Swaps in a minibinder against GspS-beta

The target is the type II secretion system pilot lipoprotein GspS-beta, from an unclassified Vibrio.

Target sequence: MTSLTRYTLLSLIAVFLFGCSGNTDKQRQIEAIAQHRATTLSNSLPIEHGPLTIMQAKAVGNSVQLMMIYNGEAASSAQQLLEGSIRYYCNNSEVKANLVHGVIYNIKLRSPRGKLLAERVITENSCAKKAE

Starting minibinder: PETAAEMLERFRAAVRAGRINTLRSLARGYARYVDRLLAEGREPTDDEAAIFDEVFREYRRRRQ

Predicted structure:
């Protein structure tokens, strides 16, 4: 190791420790939670829930992305079913805890033929809109 | 690099051959196709959709 390399490393560490790391550390924590939840859920997939089957869960940043297949015949009900699923997720204690920590959920609903039928992002604020 | 259509054909062949024979492996193959489809910025063609119907039906049959 050269002395220039040592000075550069020490300078960078000091900058990070001085006080800017708080927001970065929180974002890393949220991303780690999202990764853990996606991995844990993926070990249990696929999961059937009525006409919906969860086929994939993966983490992208602070998001848990869920891909589902809708196996019902009424195309007009796909968006309604997705909105009903949102209420179910908002009332699930584990999902609520993750939303409060800053994780979001991105649910993509596809037909058995692979077409995207509906997509919804769930945040803590999305669940707070129950007064409607 | 492999296209979504090529992945779907390999996926169907693997299902037909019995090389994909668990719920987890079927879901993984489906998800890889969808990820590639999204990277291509498109929806499935009618031909791809028909393959999808066949794959899903074969999976259900094996599940019995």
């Amino acid at each position: 190791m050269t002395s220039l390399t040592r000075y550069t490393l020490l300078s960078l560490i000091a900058v990070f420790l001085f006080g800017c790391s708080g927001n970065t550390d929180k974002q890393r924590q949220i991303e780690a939670i999202a990764q853990h939840r996606a991995t844990t859920l993926s070990n249990s997939l696929p999961i059937e829930h009525g006409p919906l089957t969860i086929m994939q869960a993966k983490a992208v940043g602070n998001s848990v992305q869920l891909m589902m297949i809708y196996n019902g015949e009424a195309a007009s009900s796909a968006q309604q079913l997705l909105e009903g699923s949102i209420r179910y997720y908002c009332n699930n204690s584990e999902v609520k805890a993750n939303l409060v920590h800053g994780v979001i959920y991105n649910i993509k609903l596809r037909s058995p033929r692979g077409k995207l039928l509906a997509e919804r992002v769930i945040t803590e604020n999305s669940c707070a809109k129950k007064a409607e | 690099p492999e296209t979504a259509a090529e992945m779907l054909e390999r996926f169907r062949a693997a299902v037909r051959a019995g090389r994909i024979n668990t719920l987890r492996s079927l879901a993984r193959g489906y998800a890889r196709y969808v990820d590639r489809l999204l990277a291509e910025g498109r929806e499935p063609t009618d031909d791809e959709a028909a393959i999808f119907d066949e794959v899903f039906r074969e999976y259900r049959r094996r599940r019995q």

All structures and outcomes here are computed predictions that have not been tested by experiment.

Mutant 1. Q: What do A27G and D35A, both in the binder's second helix, do to the starting design? A: Computed binding goes down sharply. Ala27 rests on the target's Pro46 and Met55, while Asp35 hydrogen-bonds to target Gln56 and forms a salt bridge with target Lys58. The mutant has no reliable placement, plausibly because both side chains are cut back and glycine loosens the helix.

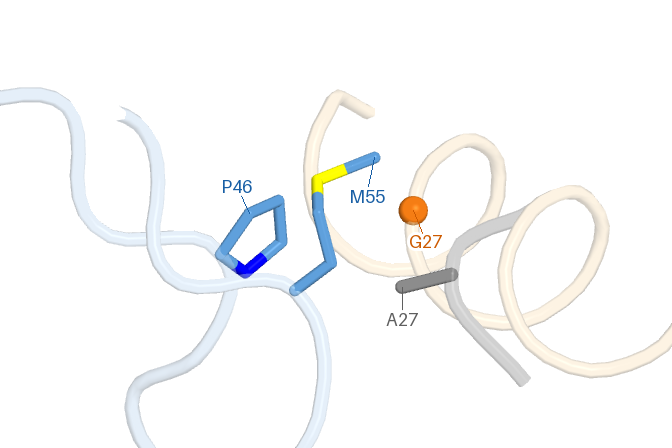
A27G beside target Pro46 and Met55, with the old side chain in gray, the new residue in orange and the target's residues in blue. Only one of the repeated predictions is pictured each time, with dashes for its possible hydrogen bonds; a bond that most other predictions lack is treated as absent in the text.

Mutant 2. Q: How do Y30R in the second helix and P44Q in the following loop fare? A: They bring a large predicted loss. Tyr30 covers the target's hydrophobic Met55, Met67 and Ile69, and Pro44 lies against target Gly114. No dependable complex emerges. Charged arginine probably suits that patch poorly, though the loop swap may contribute.

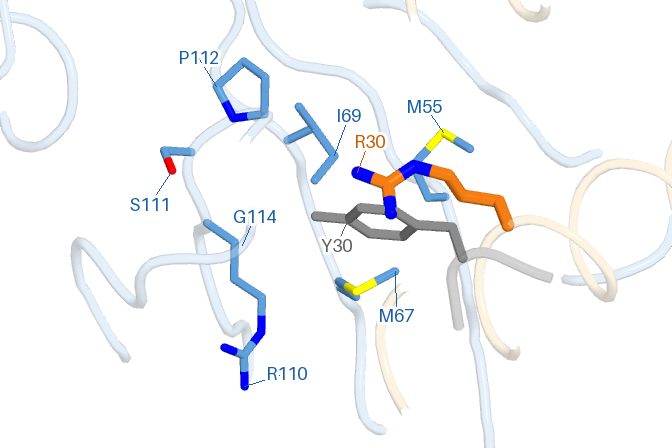
Y30R with target residues including Met55, Met67 and Ile69.

Mutant 3. Q: What about Y30K alone? A: It is predicted to be deleterious. A flexible, charged chain replaces the ring lying on the target's strands, and the binder's position becomes uncertain. This single swap suggests that the patch needs a broad, largely nonpolar partner.

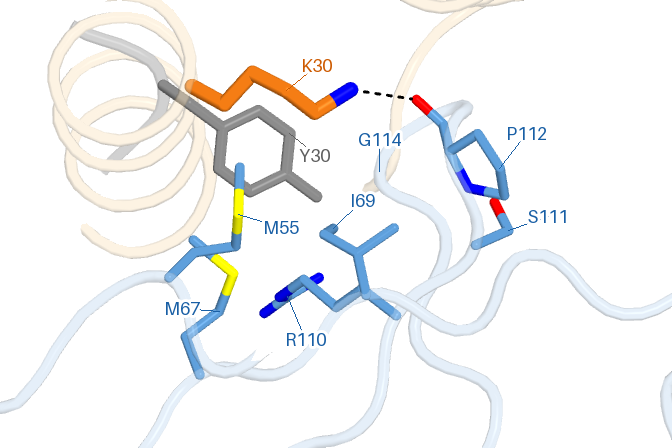
Y30K near target Met55, Met67, Ile69 and Pro112.

Mutant 4. Q: What follows from A31E in the second helix? A: The swap is computed to be strongly unfavorable. Ala31 sits against target Gln56, whereas the glutamate mutant finds no clear seat. The extra length, the charge or both may be hard to accommodate where the helix meets the target's strands.

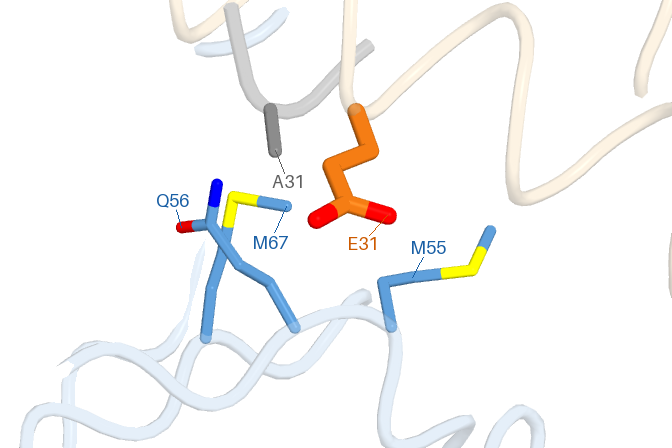
A31E beside target Met55, Gln56 and Met67.

Mutant 5. Q: What happens with F52A and F56N in the third helix? A: Computed binding goes down. Phe52 leans on the target's loop at Arg113 and Gly114, and Phe56 on target Ile69. Without the two rings the binder cannot be placed with confidence, probably for lack of nonpolar packing. Their separate shares are unknown.

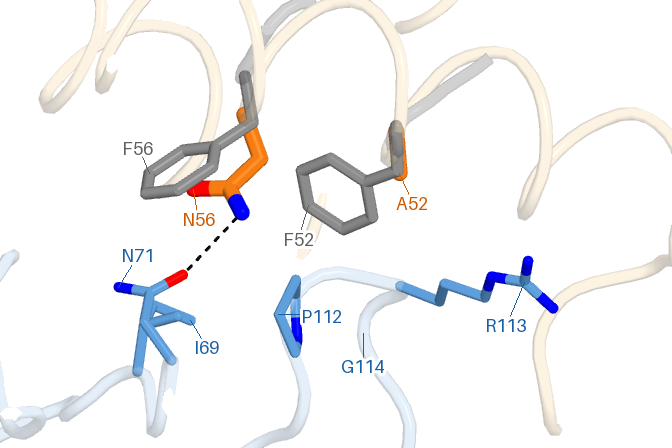
F52A and F56N with target Ile69, Asn71, Pro112, Arg113 and Gly114.

Mutant 6. Q: How does A31L compare with the starting design? A: It is a predicted loss. Alanine's contact with target Gln56 gives way to an ill-defined complex. Since uncharged leucine and charged glutamate both fare worse, limited room is the likeliest shared explanation.

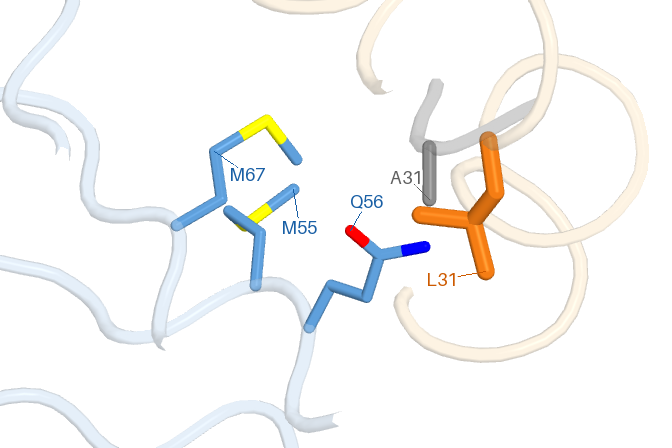
A31L, laid onto the earlier design's pose, with target Met55, Gln56 and Met67.

Mutant 7. Q: What does Y59V do in the third helix? A: It is predicted to be neutral. Tyr59 only grazes target Pro46, and valine makes no lasting contact, so there seems to be little to lose. The starting sequence remains the working design.

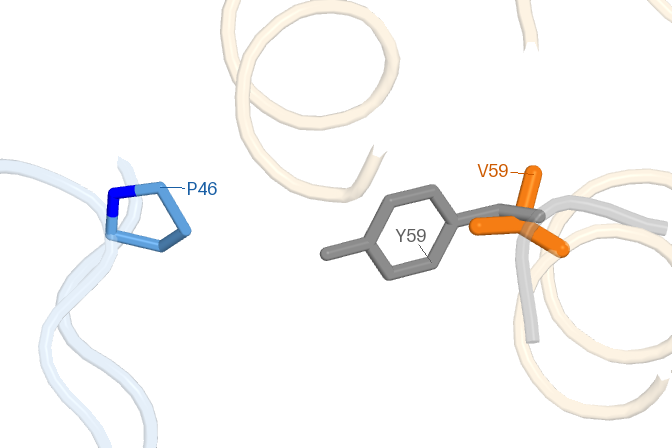
Y59V near target Pro46.

Mutant 8. Q: How do R24G in the second helix and F52L in the third fare? A: They bring a large predicted gain, and both enter the working design. Arg24's hydrogen bond to the backbone of target Asn43 disappears, and glycine just brushes target Leu45 and Pro46. Leu52 keeps the contact with target Arg113 but not Gly114. Elsewhere, binder Tyr30 and Asp53 gain hydrogen bonds to the backbone of target Pro112, binder Phe56 reaches target Met55, and Asp53 loses its salt bridge to target Arg113. The smaller leucine may let the binder settle against the target's loop, though this mutant cannot separate the swaps.

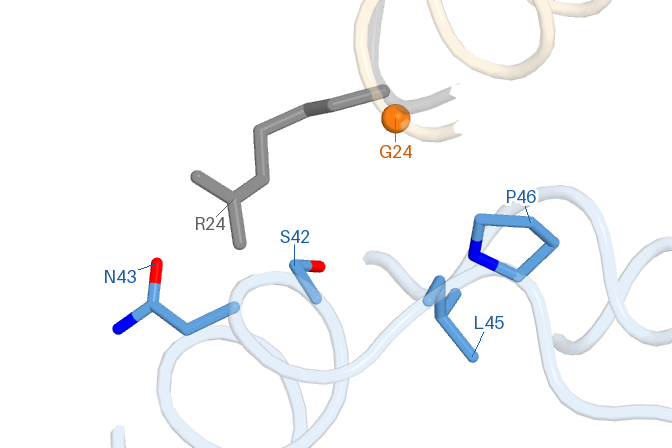
R24G beside target Ser42, Asn43, Leu45 and Pro46.

Mutant 9. Q: What comes of A27I together with F56L? A: The pair is predicted to be highly deleterious. Ala27 fits against target Pro46 and Met55, while Phe56 spans target Met55, Ile69, Asn71 and Pro112. The mutant has no trustworthy docking. Branched isoleucine may crowd the first site, leucine may underfill the second, or both.

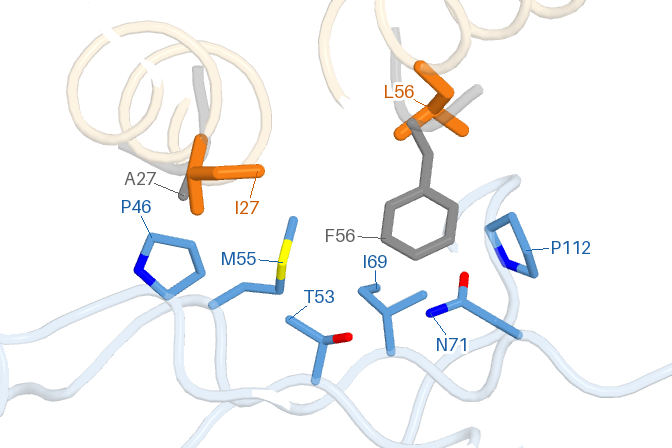
A27I and F56L with target residues including Pro46, Met55, Ile69 and Pro112.

Mutant 10. Q: What is the effect of D35K? A: Computed binding falls steeply. Asp35 pairs with the target's Gln56 and Lys58, and with lysine the binding arrangement is unresolved. Reversing the charge probably turns attraction to Lys58 into repulsion.

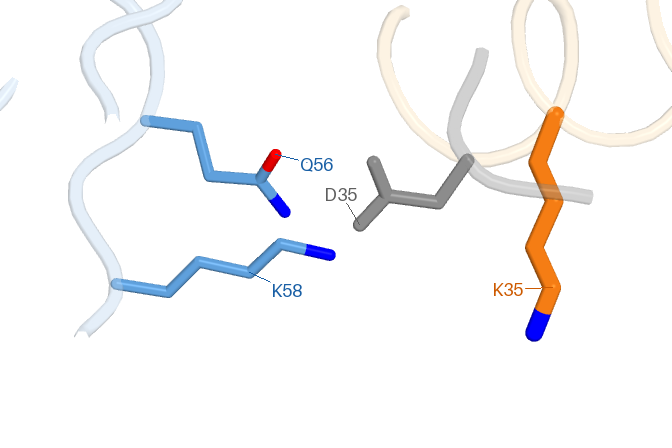
D35K beside target Gln56 and Lys58.

Mutant 11. Q: How does A49S in the third helix turn out? A: Computed binding holds about level, and the swap is not kept. Like alanine, serine touches target Arg113, and it adds a hydrogen bond to that residue's backbone. Binder Glu43 gains a salt bridge to target Arg110, while binder Tyr30 loses contact with target Met67. These changes may offset one another.

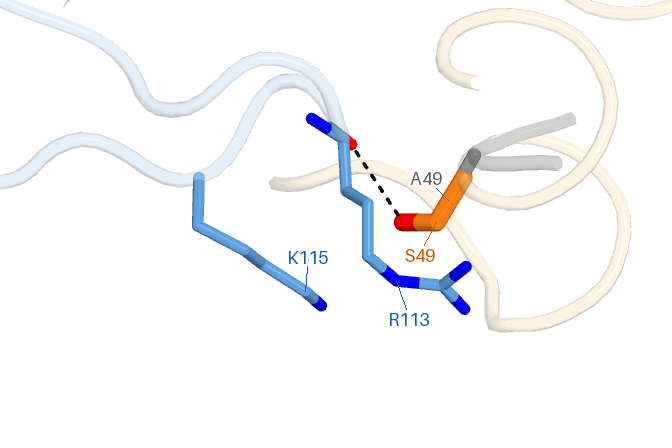
A49S near target Arg113 and Lys115.

Mutant 12. Q: What does L23P do in the second helix? A: It is predicted to be beneficial and joins the working design. Proline rests on target Pro46, as leucine does. Binder Tyr30 moves its hydrogen bond from the backbone of target Pro112 to that of Ser111 and now touches target Gly114. Binder Glu43 gains a salt bridge to target Arg110, while binder Asp53 and Phe56 lose their respective links to target Pro112 and Met55. Proline is often tolerated near the start of a helix, and here it may adjust how the helix sits.

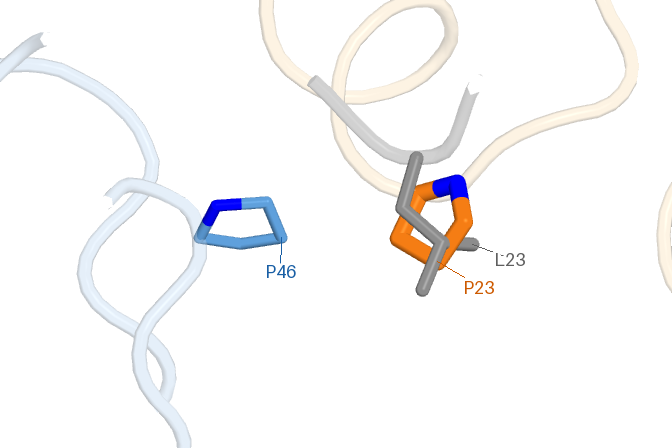
L23P beside target Pro46.

Mutant 13. Q: What happens when A31E is combined with L52F? A: The combination is computed to be very unfavorable. Ala31 meets target Gln56 and Leu52 meets target Arg113, but the mutant yields no convincing complex. A31E alone is a large predicted loss in mutant 4, so this result says little about restoring phenylalanine.

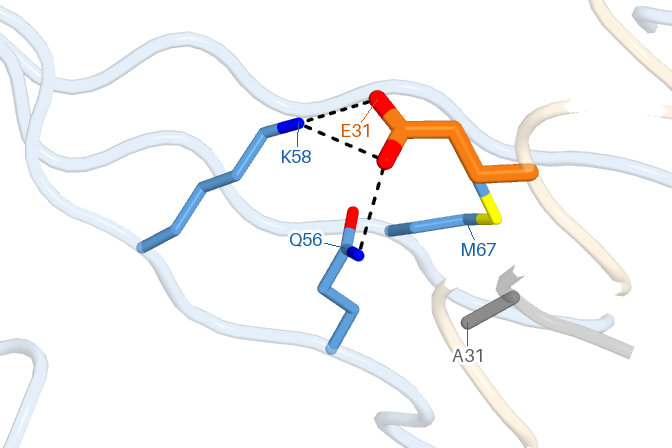
A31E with target Gln56, Lys58 and Met67.

Mutant 14. Q: How does G24R, a return to the starting residue, fare? A: It is predicted to be neutral, and glycine stays. Where glycine hardly reaches the target, arginine hydrogen-bonds to the backbone of target Ser42, Asn43 and Leu45. Those bonds may only repay the cost of ordering a long side chain and removing its water. The result points to F52L as the likely source of the gain in mutant 8, although the binder now also carries Pro23.

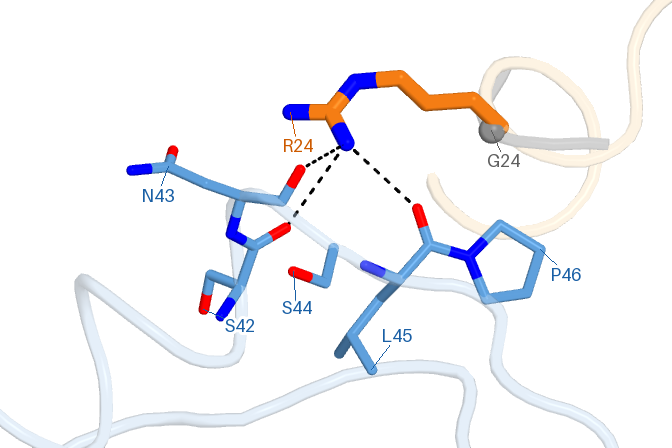
G24R alongside the target stretch from Ser42 to Pro46.

Mutant 15. Q: What follows from L38E in the second helix? A: Computed binding goes up, and the swap is carried forward. Leucine only skims the target's Lys108 and Arg110, whereas glutamate forms salt bridges with both. An acidic side chain appears to be the better match for this positively charged part of the strand.

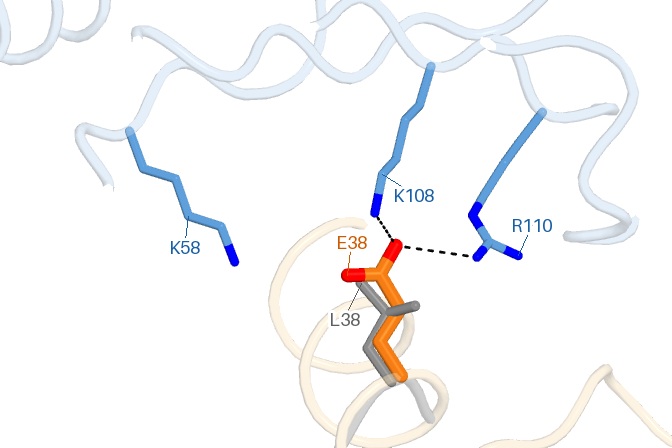
L38E with target Lys58, Lys108 and Arg110.

Mutant 16. Q: What about L52Y? A: It is a large predicted loss. Tyrosine keeps leucine's contact with target Arg113 and adds Pro112, and binder Tyr30 and Glu38 also pick up contacts. However, binder Phe56 comes away from target Ile69 and Pro112, and binder Glu43 loses its salt bridge to target Arg110. The bulkier ring seems to make its own contacts at the expense of neighboring packing.

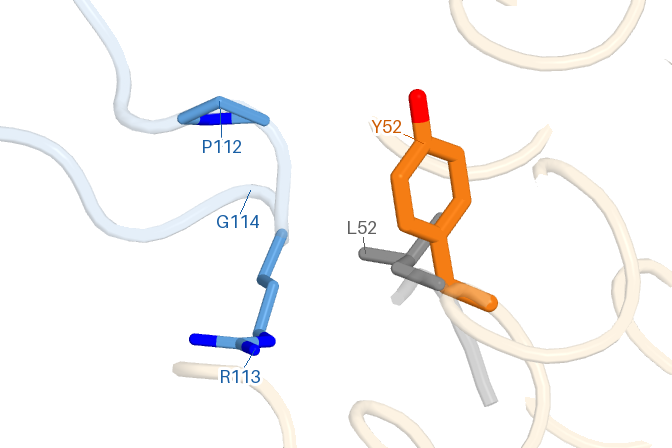
L52Y beside target Pro112, Arg113 and Gly114.

Mutant 17. Q: What does E43Q do in the binder's loop? A: Computed binding is essentially unchanged, so glutamate stays. Glutamine gives up the salt bridge to target Arg110, keeps the hydrogen bond to the backbone of target Leu116, and lies against target Lys115 and Leu116. Binder Pro44 also reaches Lys115. Either the new packing compensates or the salt bridge is worth little.

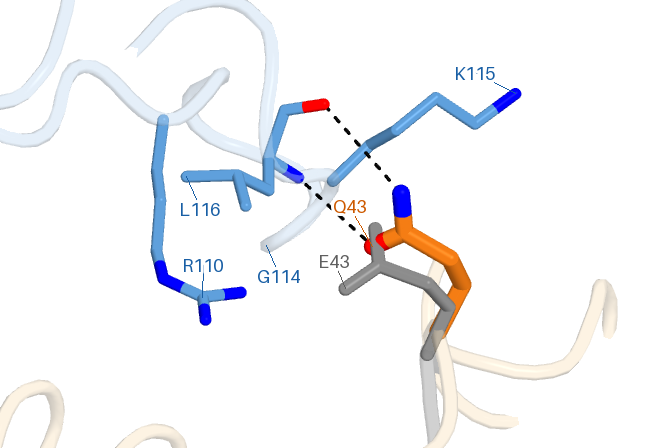
E43Q with target Arg110, Gly114, Lys115 and Leu116.

Mutant 18. Q: And E43P at the same position? A: It is predicted to be neutral and is not adopted. Proline loses both the salt bridge and the hydrogen bond and has no persistent target contact, though binder Pro44 again meets target Lys115. Glu43's contacts therefore look dispensable, perhaps because binder Glu38 already pairs with target Arg110.

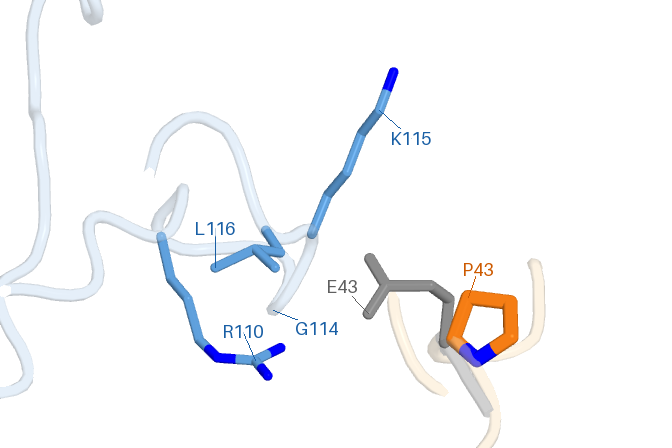
E43P near target Arg110, Gly114, Lys115 and Leu116.

Mutant 19. Q: How do E43D in the loop and D53P in the third helix turn out? A: Together they are computed to be unfavorable. Asp43 touches target Lys115 in place of glutamate's polar bonds. Pro53 still contacts target Arg113 but lacks the salt bridge that Asp53 makes in the current working design, and binder Tyr30 loses target Gly114. Given the tolerance at position 43, proline is the likelier cause, through lost charge or helix strain, but neither swap is tested alone.

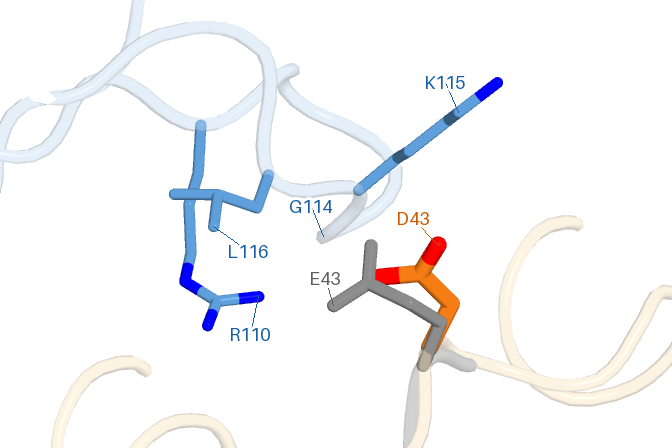
E43D beside target Arg110, Gly114, Lys115 and Leu116.

The best design overall is mutant 15, which carries L23P, R24G, L38E and F52L. It shows a large predicted gain over the start, and its interface is modelled with confidence.

Final sequence: PETAAEMLERFRAAVRAGRINTPGSLARGYARYVDRLEAEGREPTDDEAAILDEVFREYRRRRQ

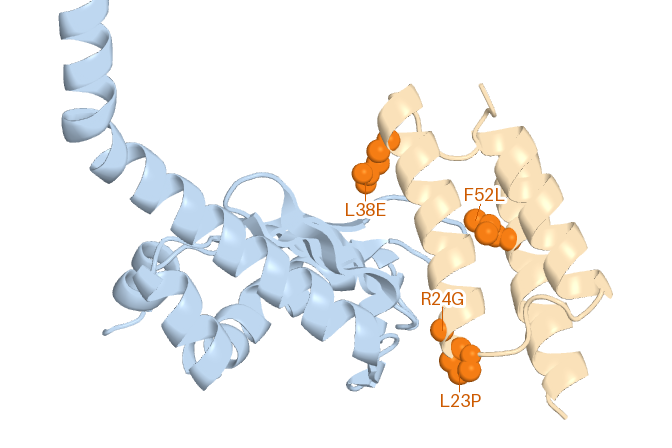
The whole final complex, with the target in pale blue, the binder in pale orange and the side chains that differ from the start as orange spheres.

The predictions favor a binder that covers the target's Met55, Met67 and Ile69 with largely nonpolar side chains, here the aromatic Tyr30 and Phe56 alongside Val34. They favor a small alanine at binder position 31 and probably at 27, although positions 27 and 56 are changed only in paired swaps. Against the target's Arg113 loop, leucine at binder position 52 does better than tyrosine and apparently better than phenylalanine. Against target Pro46, proline at binder position 23 does better than leucine.

Around that core, the predictions favor acidic side chains facing the target's positive charges: Asp35 for target Lys58, Glu38 for target Lys108 and Arg110, and less certainly Asp53 for target Arg113. Binder positions 24, 43, 49 and 59 tolerate the single swaps tried. The changes to avoid in the binder are a positive charge at 30 or 35, a larger side chain at 31, an aromatic ring at 52 and, tentatively, proline at 53.